# Substitutions in a minibinder against a 4-vinyl reductase 4VR domain-containing protein

Target, from Geobacteraceae: MSTSDDLYLIDLKPEDYRMAFTEVAFLMDSFAAAIDNIMGSVTAPVGRIAGRDTAKKLPVHLSDPTLEVVAQLLRERMCAGFDFTLEQGKLSFSTCIVREVCALRGIETGGALCRLFHAYLDGMMDGLLYRPVKSAIIATGAICHVELEIR

Starting binder, 74 residues: SKEKVLAKVSAKKKFNGKEITLEAKLSYVNGKIKLRLSIFDKDGKLLFSVEREFPPKLLPVVKELYDEIAQFIQ

Predicted structure:
């Protein structure tokens, strides 16, 4: 159809992406909070299911995945808005566009949006490692630290 | 002011004995792209919605983000 096809011809700048992401992330914070208020703190399980489904759709097959291989794959996929390192079962996010959105819009870092994002990430790691992954945000700030538990 | 739906997803969720329907809808309305997230009860009554409009040039980015939300909903 002509309208949406025509839109693909417009060059986008990094600021356009950041603006769109910020506004959509703000919607998701409100949406996740509303889901939790109505259903009783259930967005984490839903986020995990979504992340696992995304991992299944990636054009990737890992025959004997390690956490290091999976973390590197995720770093490459997410590099537009995130930078993190993995050391001894801990992810350290030096750059996180979700944290930037929280600061820009006055949303609590480590709140609903962050919990949803990390549940989604847990689900993706589940799907790529073929083993359950559970994370906990153990510190927030200029660098967010997330401890992983793999069974 | 006619709305053209570009993409829509909805799914029922059941947790703790409650049932809701989550919906994400991406549409073209009055020269703008609109993204709307909604929650309905089991009878179809609207419980919550939030929405934003975007310039049409942002459609490729907003569509990618919609796809991530759709994974969350499904």

The site was largely helical, with a hydrophobic stretch running from the target's Val24 through Phe31 to Val46, and acidic Asp16 and Glu23 toward one end. The binder met it with four strands and a C-terminal helix. All structures and binding outcomes here were computed, not measured.

## Design 1: glutamine 71 to proline

Gln71, near the end of the binder's helix, hydrogen-bonded to the target's Lys57. With proline there, predicted affinity rose, and the substitution was kept. Pro71 lay against the target's Ala50, while the binder's Phe72 traded contact with the target's Phe31 and Ile35 for Ala50 and Tyr120. Proline may have reseated the helix tip, where interrupting backbone hydrogen bonds costs relatively little.

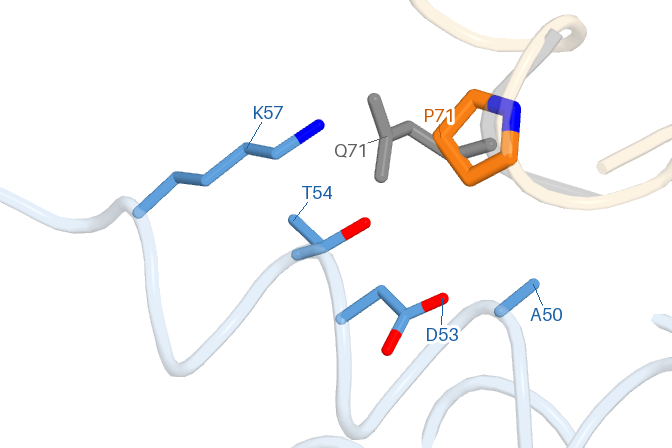
Glutamine 71 to proline, with the old side chain gray, the new one orange, and the target's Ala50, Asp53, Thr54 and Lys57 blue. Each close-up shows one of several predicted models, with close polar atoms joined by dashes; the description keeps to bonds found in a majority of the models.

## Design 2: isoleucine 69 to phenylalanine

The binder's helical Ile69 rested on the target's Met28. Predicted binding was reduced, so isoleucine stayed. Phe69 also reached the target's Phe31, but the binder's Asn16 lost its hydrogen bond to the target's Met39 backbone. The larger ring may have nudged the binder out of place.

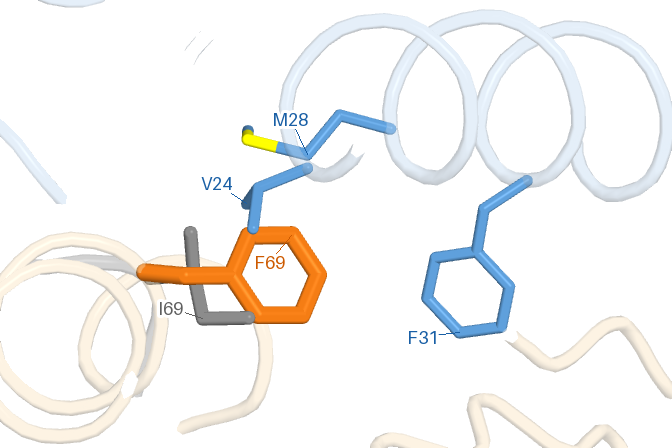
Isoleucine 69 to phenylalanine, beside the target's Val24, Met28 and Phe31.

## Design 3: leucine 22 to phenylalanine

Leu22, on the binder's second strand, touched the target's Phe31 and Ile35. Predicted binding was improved, making this the best design so far. Phe22 kept those partners and extended to the target's Met39 and Val46, probably filling the hydrophobic patch more completely.

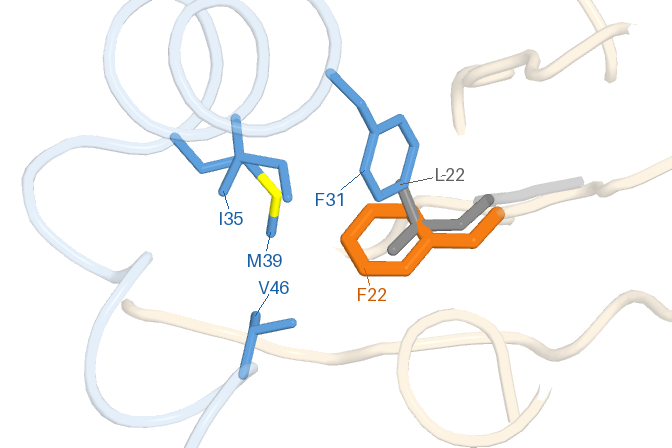
Leucine 22 to phenylalanine, among the target's Phe31, Ile35, Met39 and Val46.

## Design 4: lysine 57 to arginine

The binder's helical Lys57 touched the target's Leu12 and formed a salt bridge with its Asp16. Arginine left predicted binding unchanged and was not kept. It lost the Leu12 contact but preserved the bridge, suggesting that either positive side chain could serve.

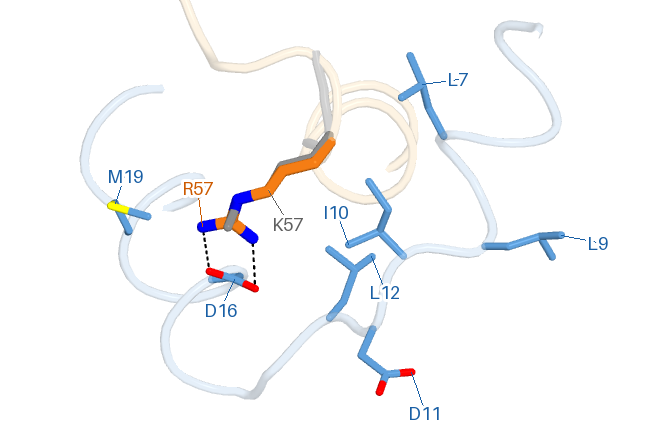
Lysine 57 to arginine, near target residues including Leu12 and Asp16.

## Design 5: leucine 65 to tyrosine

Leu65, on the binder's helix, covered the target's Ala20, Phe21 and Val24. Predicted affinity held steady, and leucine was retained. Tyr65 covered the same residues and hydrogen-bonded to the target's Tyr17 backbone, a bond that may only have repaid the cost of taking its hydroxyl out of water.

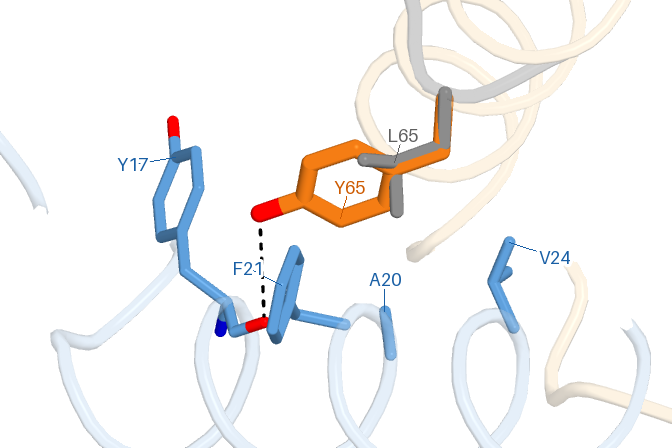
Leucine 65 to tyrosine, against the target's Tyr17, Ala20, Phe21 and Val24.

## Design 6: asparagine 16 to isoleucine

Asn16, in a binder loop, hydrogen-bonded to the target's Met39 backbone. Predicted binding was unchanged, and asparagine stayed. Ile16 found no lasting partner, so the bond appeared dispensable, and its loss alone was unlikely to explain design 2.

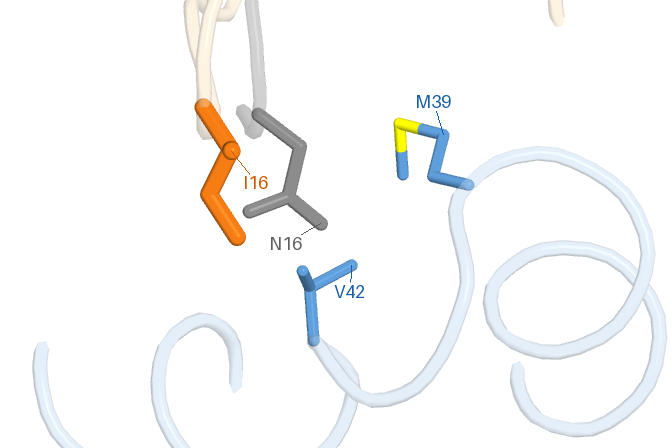
Asparagine 16 to isoleucine, near the target's Met39 and Val42.

## Design 7: glutamate 68 to proline

In the best design so far, the binder's helical Glu68 only grazed the target's Arg77. Predicted affinity fell sharply, and the substitution was dropped. Pro68 made no persistent contact, but so little was lost directly that the backbone was the likelier cause. Deeper in the helix than position 71, proline probably distorted the segment carrying the binder's Leu65, Ile69 and Phe72.

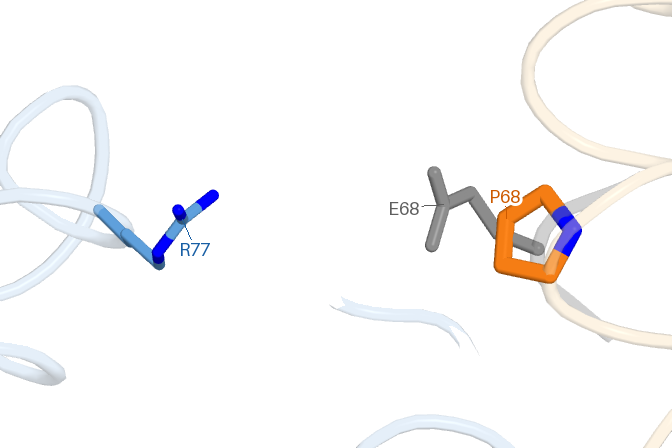
Glutamate 68 to proline, near the target's Arg77.

## Design 8: phenylalanine 48 to leucine and phenylalanine 54 to alanine

On the binder's fourth strand, Phe48 lay over the target's Ser30, Phe31 and Ala34, and Phe54 over its Ala20 and Glu23. The pair greatly reduced predicted binding and was discarded. Leu48 reached only Ala34, Ala54 made no stable contact, and the binder's neighboring Leu35 and Ile39 also lost partners. Smaller side chains probably left the sheet poorly seated, though neither substitution was tested alone.

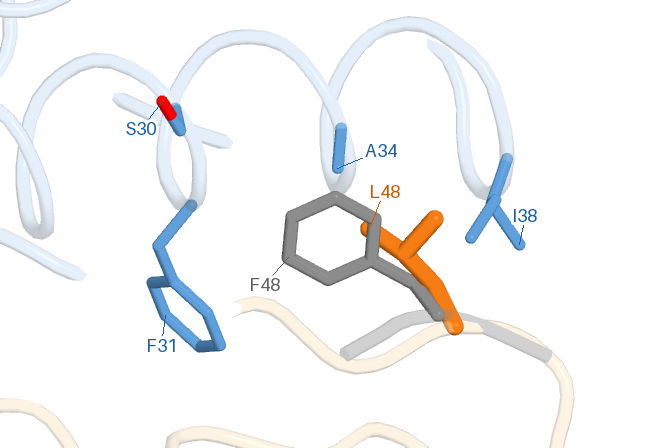
Phenylalanine 48 to leucine, beside the target's Ser30, Phe31, Ala34 and Ile38.

## Design 9: phenylalanine 22 to methionine and leucine 37 to isoleucine

The binder's Phe22 spanned the target's Phe31, Ile35, Met39 and Val46, while Leu37, on the third strand, touched the target's Leu27 and Phe31. Predicted affinity stayed level, and neither substitution was kept. Ile37 held the same partners, but Met22 retained only Phe31. The contacts did not explain this tolerance, which cautioned against treating a ring at 22 as essential.

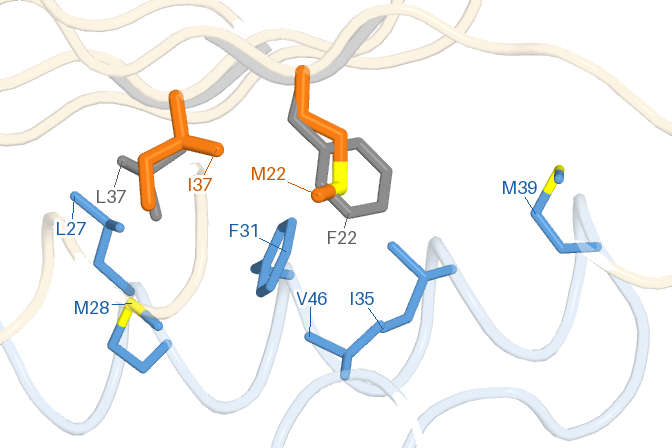
Phenylalanine 22 to methionine and leucine 37 to isoleucine, facing the target's Leu27, Met28, Phe31, Ile35, Met39 and Val46.

## Design 10: phenylalanine 15 to leucine

Phe15, on the binder's first strand, leaned on the target's Met39, Val42 and Val46. Predicted binding was unchanged, so phenylalanine remained. Leu15 gave up Val46 but kept the others, which was apparently enough cover.

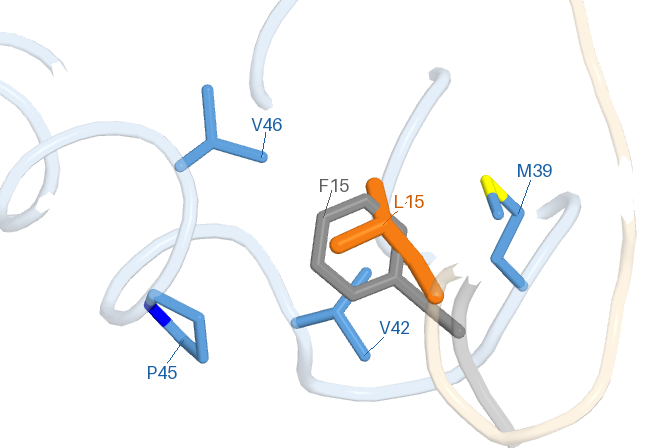
Phenylalanine 15 to leucine, by the target's Met39, Val42, Pro45 and Val46.

## Design 11: phenylalanine 15 to tryptophan

The same binder residue, on the target's Met39, Val42 and Val46, was next enlarged. Predicted affinity did not move appreciably, and tryptophan was not adopted. Trp15 additionally reached the target's Pro45 and Ile49. The position seemed to accept hydrophobic side chains of varied size without rewarding extra reach.

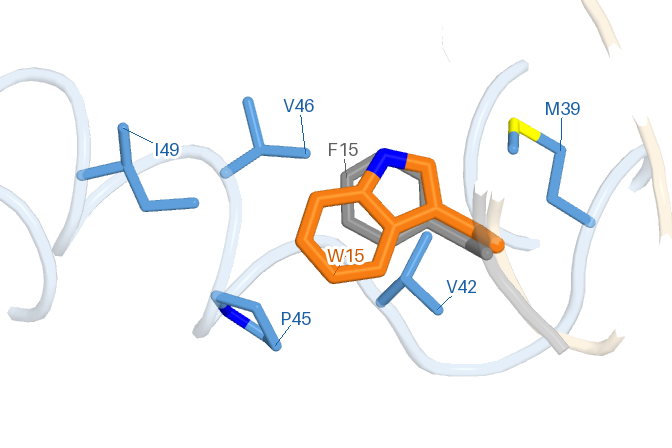
Phenylalanine 15 to tryptophan, by the target's Met39, Val42, Pro45, Val46 and Ile49.

## Design 12: valine 50 to glutamate and glutamate 51 to lysine

On the binder's fourth strand, Val50 touched the target's Leu27 and Ser30, while Glu51 only brushed Leu27. Predicted affinity rose, and both substitutions were carried forward. Glu50 hydrogen-bonded to Ser30, and Lys51 remained marginal. A polar partner plausibly suited the serine hydroxyl, but the individual contributions were not separated. The binder's Arg52 also no longer sat close to the target's like-charged Arg105, although that had happened without benefit in designs 5 and 6.

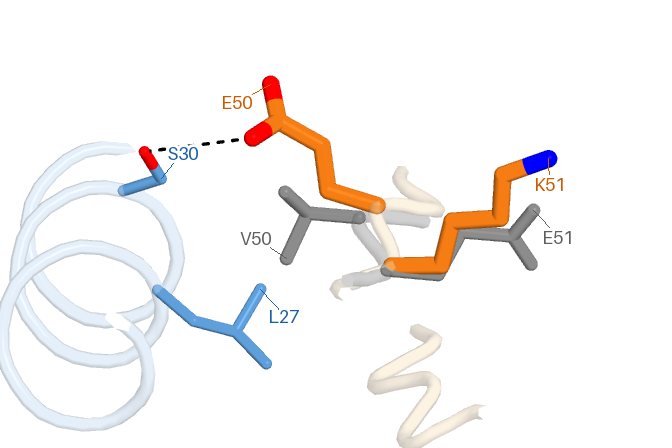
Valine 50 to glutamate and glutamate 51 to lysine, near the target's Leu27 and Ser30.

## Design 13: leucine 65 to phenylalanine and phenylalanine 72 to leucine

In the binder's helix, Leu65 covered the target's Ala20, Phe21 and Val24, and Phe72 nestled among its Met28, Gly47, Ala50, Leu116 and Tyr120. Predicted binding was much reduced, and the pair was set aside. Phe65 kept its partners, whereas Leu72 picked up the target's Val46 but lost Met28, Gly47 and Tyr120. Since tyrosine had been tolerated at 65, an underfilled pocket at 72 was the likelier cause, though this design could not establish it.

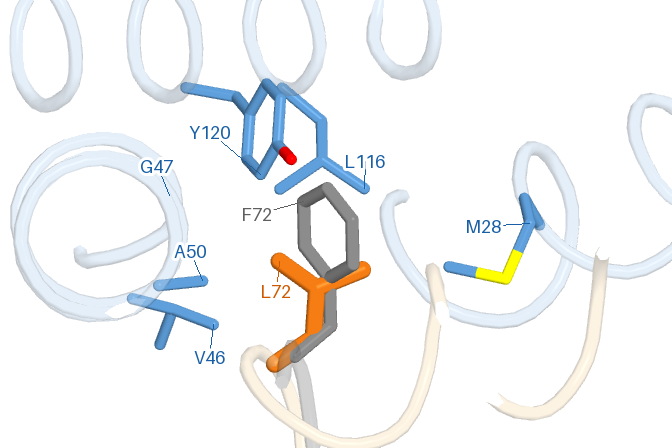
Phenylalanine 72 to leucine, among the target's Met28, Val46, Gly47, Ala50, Leu116 and Tyr120.

## Design 14: phenylalanine 72 to aspartate

The binder's Phe72, in the pocket bounded by the target's Met28, Leu116 and Tyr120, was now replaced alone. Predicted affinity fell steeply, and phenylalanine stayed. Asp72 scarcely reached the target's Ala50, and the binder's Phe22 lost the target's Met39 and Val46. A short, charged side chain probably could neither fill this nonpolar pocket nor tolerate burial in it.

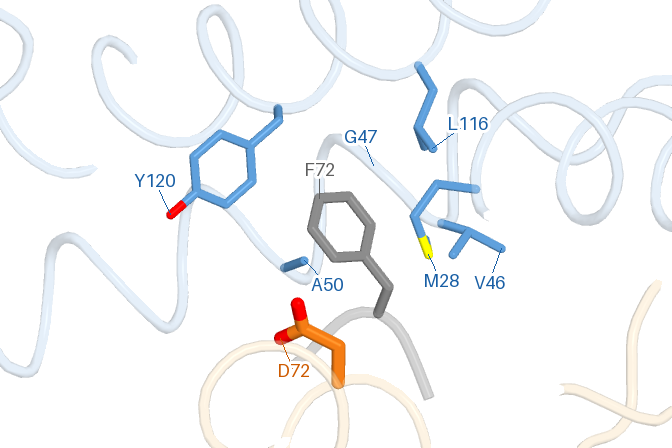
Phenylalanine 72 to aspartate, among the target's Met28, Val46, Gly47, Ala50, Leu116 and Tyr120.

## Design 15: valine 61 to isoleucine

The binder's helical Val61 touched the target's Tyr17. Isoleucine left predicted binding unchanged and was not kept. Ile61 also reached the target's Leu12 and Asp16, but the binder's Leu58 already covered these, so there may have been little to gain.

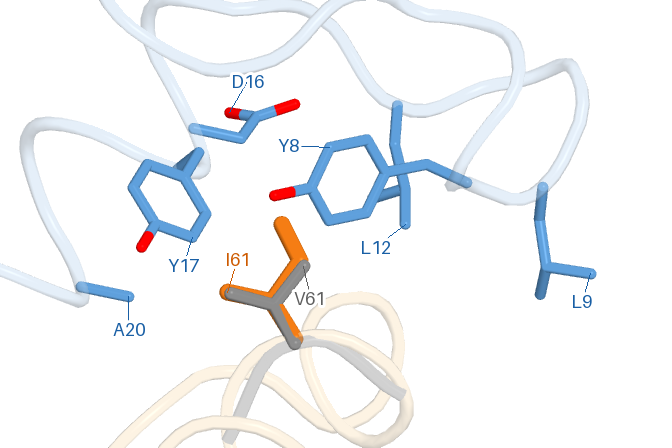
Valine 61 to isoleucine, near target residues including Leu12, Asp16 and Tyr17.

## Design 16: phenylalanine 15 to isoleucine and phenylalanine 22 to tryptophan

The binder's Phe15 and Phe22 shared the target's Met39 and Val46, with Phe15 also on its Val42 and Pro45, and Phe22 on its Phe31 and Ile35. Predicted affinity fell, and both phenylalanines were retained. Ile15 kept only Met39 and Val42, while Trp22 gained no partners. Leucine at 15 had made the same contacts harmlessly, so crowding by tryptophan or isoleucine's branched shape could have been responsible.

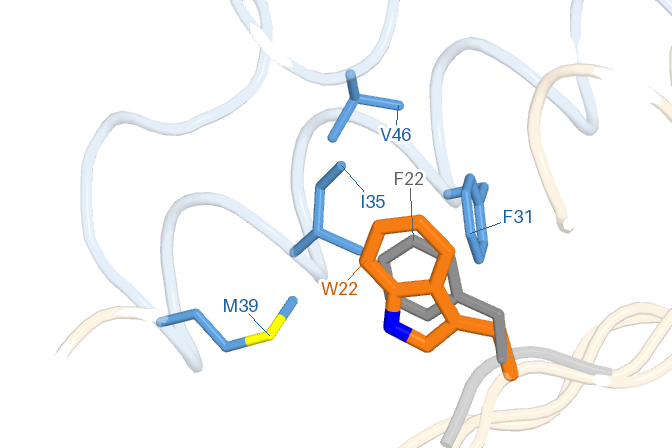
Phenylalanine 22 to tryptophan, among the target's Phe31, Ile35, Met39 and Val46.

## The final design

Design 12 was the best overall, combining glutamine 71 to proline, leucine 22 to phenylalanine, valine 50 to glutamate and glutamate 51 to lysine. Its predicted binding was greatly improved over the start, and its interface was modelled with confidence.

Final sequence: SKEKVLAKVSAKKKFNGKEITFEAKLSYVNGKIKLRLSIFDKDGKLLFSEKREFPPKLLPVVKELYDEIAPFIQ

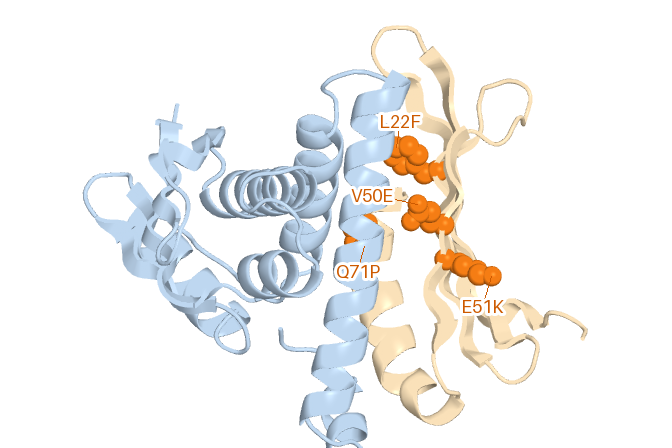
The final complex, with the target pale blue, the binder pale orange, and side chains that differ from the start as orange spheres.

## What the predictions favor

The predictions favor a broad hydrophobic face anchored by the binder's Phe72, in the pocket between the target's Met28, Leu116 and Tyr120. On the sheet, they favor Phe22 over leucine against the target's Phe31, Ile35, Met39 and Val46, and keeping the pair Phe48 and Phe54 along the target helix from Ala20 to Ala34. At the margins, they favor the binder's Pro71 against the target's Ala50, and Glu50, tested only with Lys51, facing the target's Ser30.

Binder positions 15, 61 and 65 accepted other hydrophobic or aromatic side chains, and either lysine or arginine at 57 paired with the target's Asp16. Extra contacts alone did not reliably raise predicted affinity. The predictions argue against aspartate at binder position 72, proline at 68, phenylalanine at 69, and shrinking 48 and 54 together, as well as pairing Phe65 with Leu72 or Ile15 with Trp22.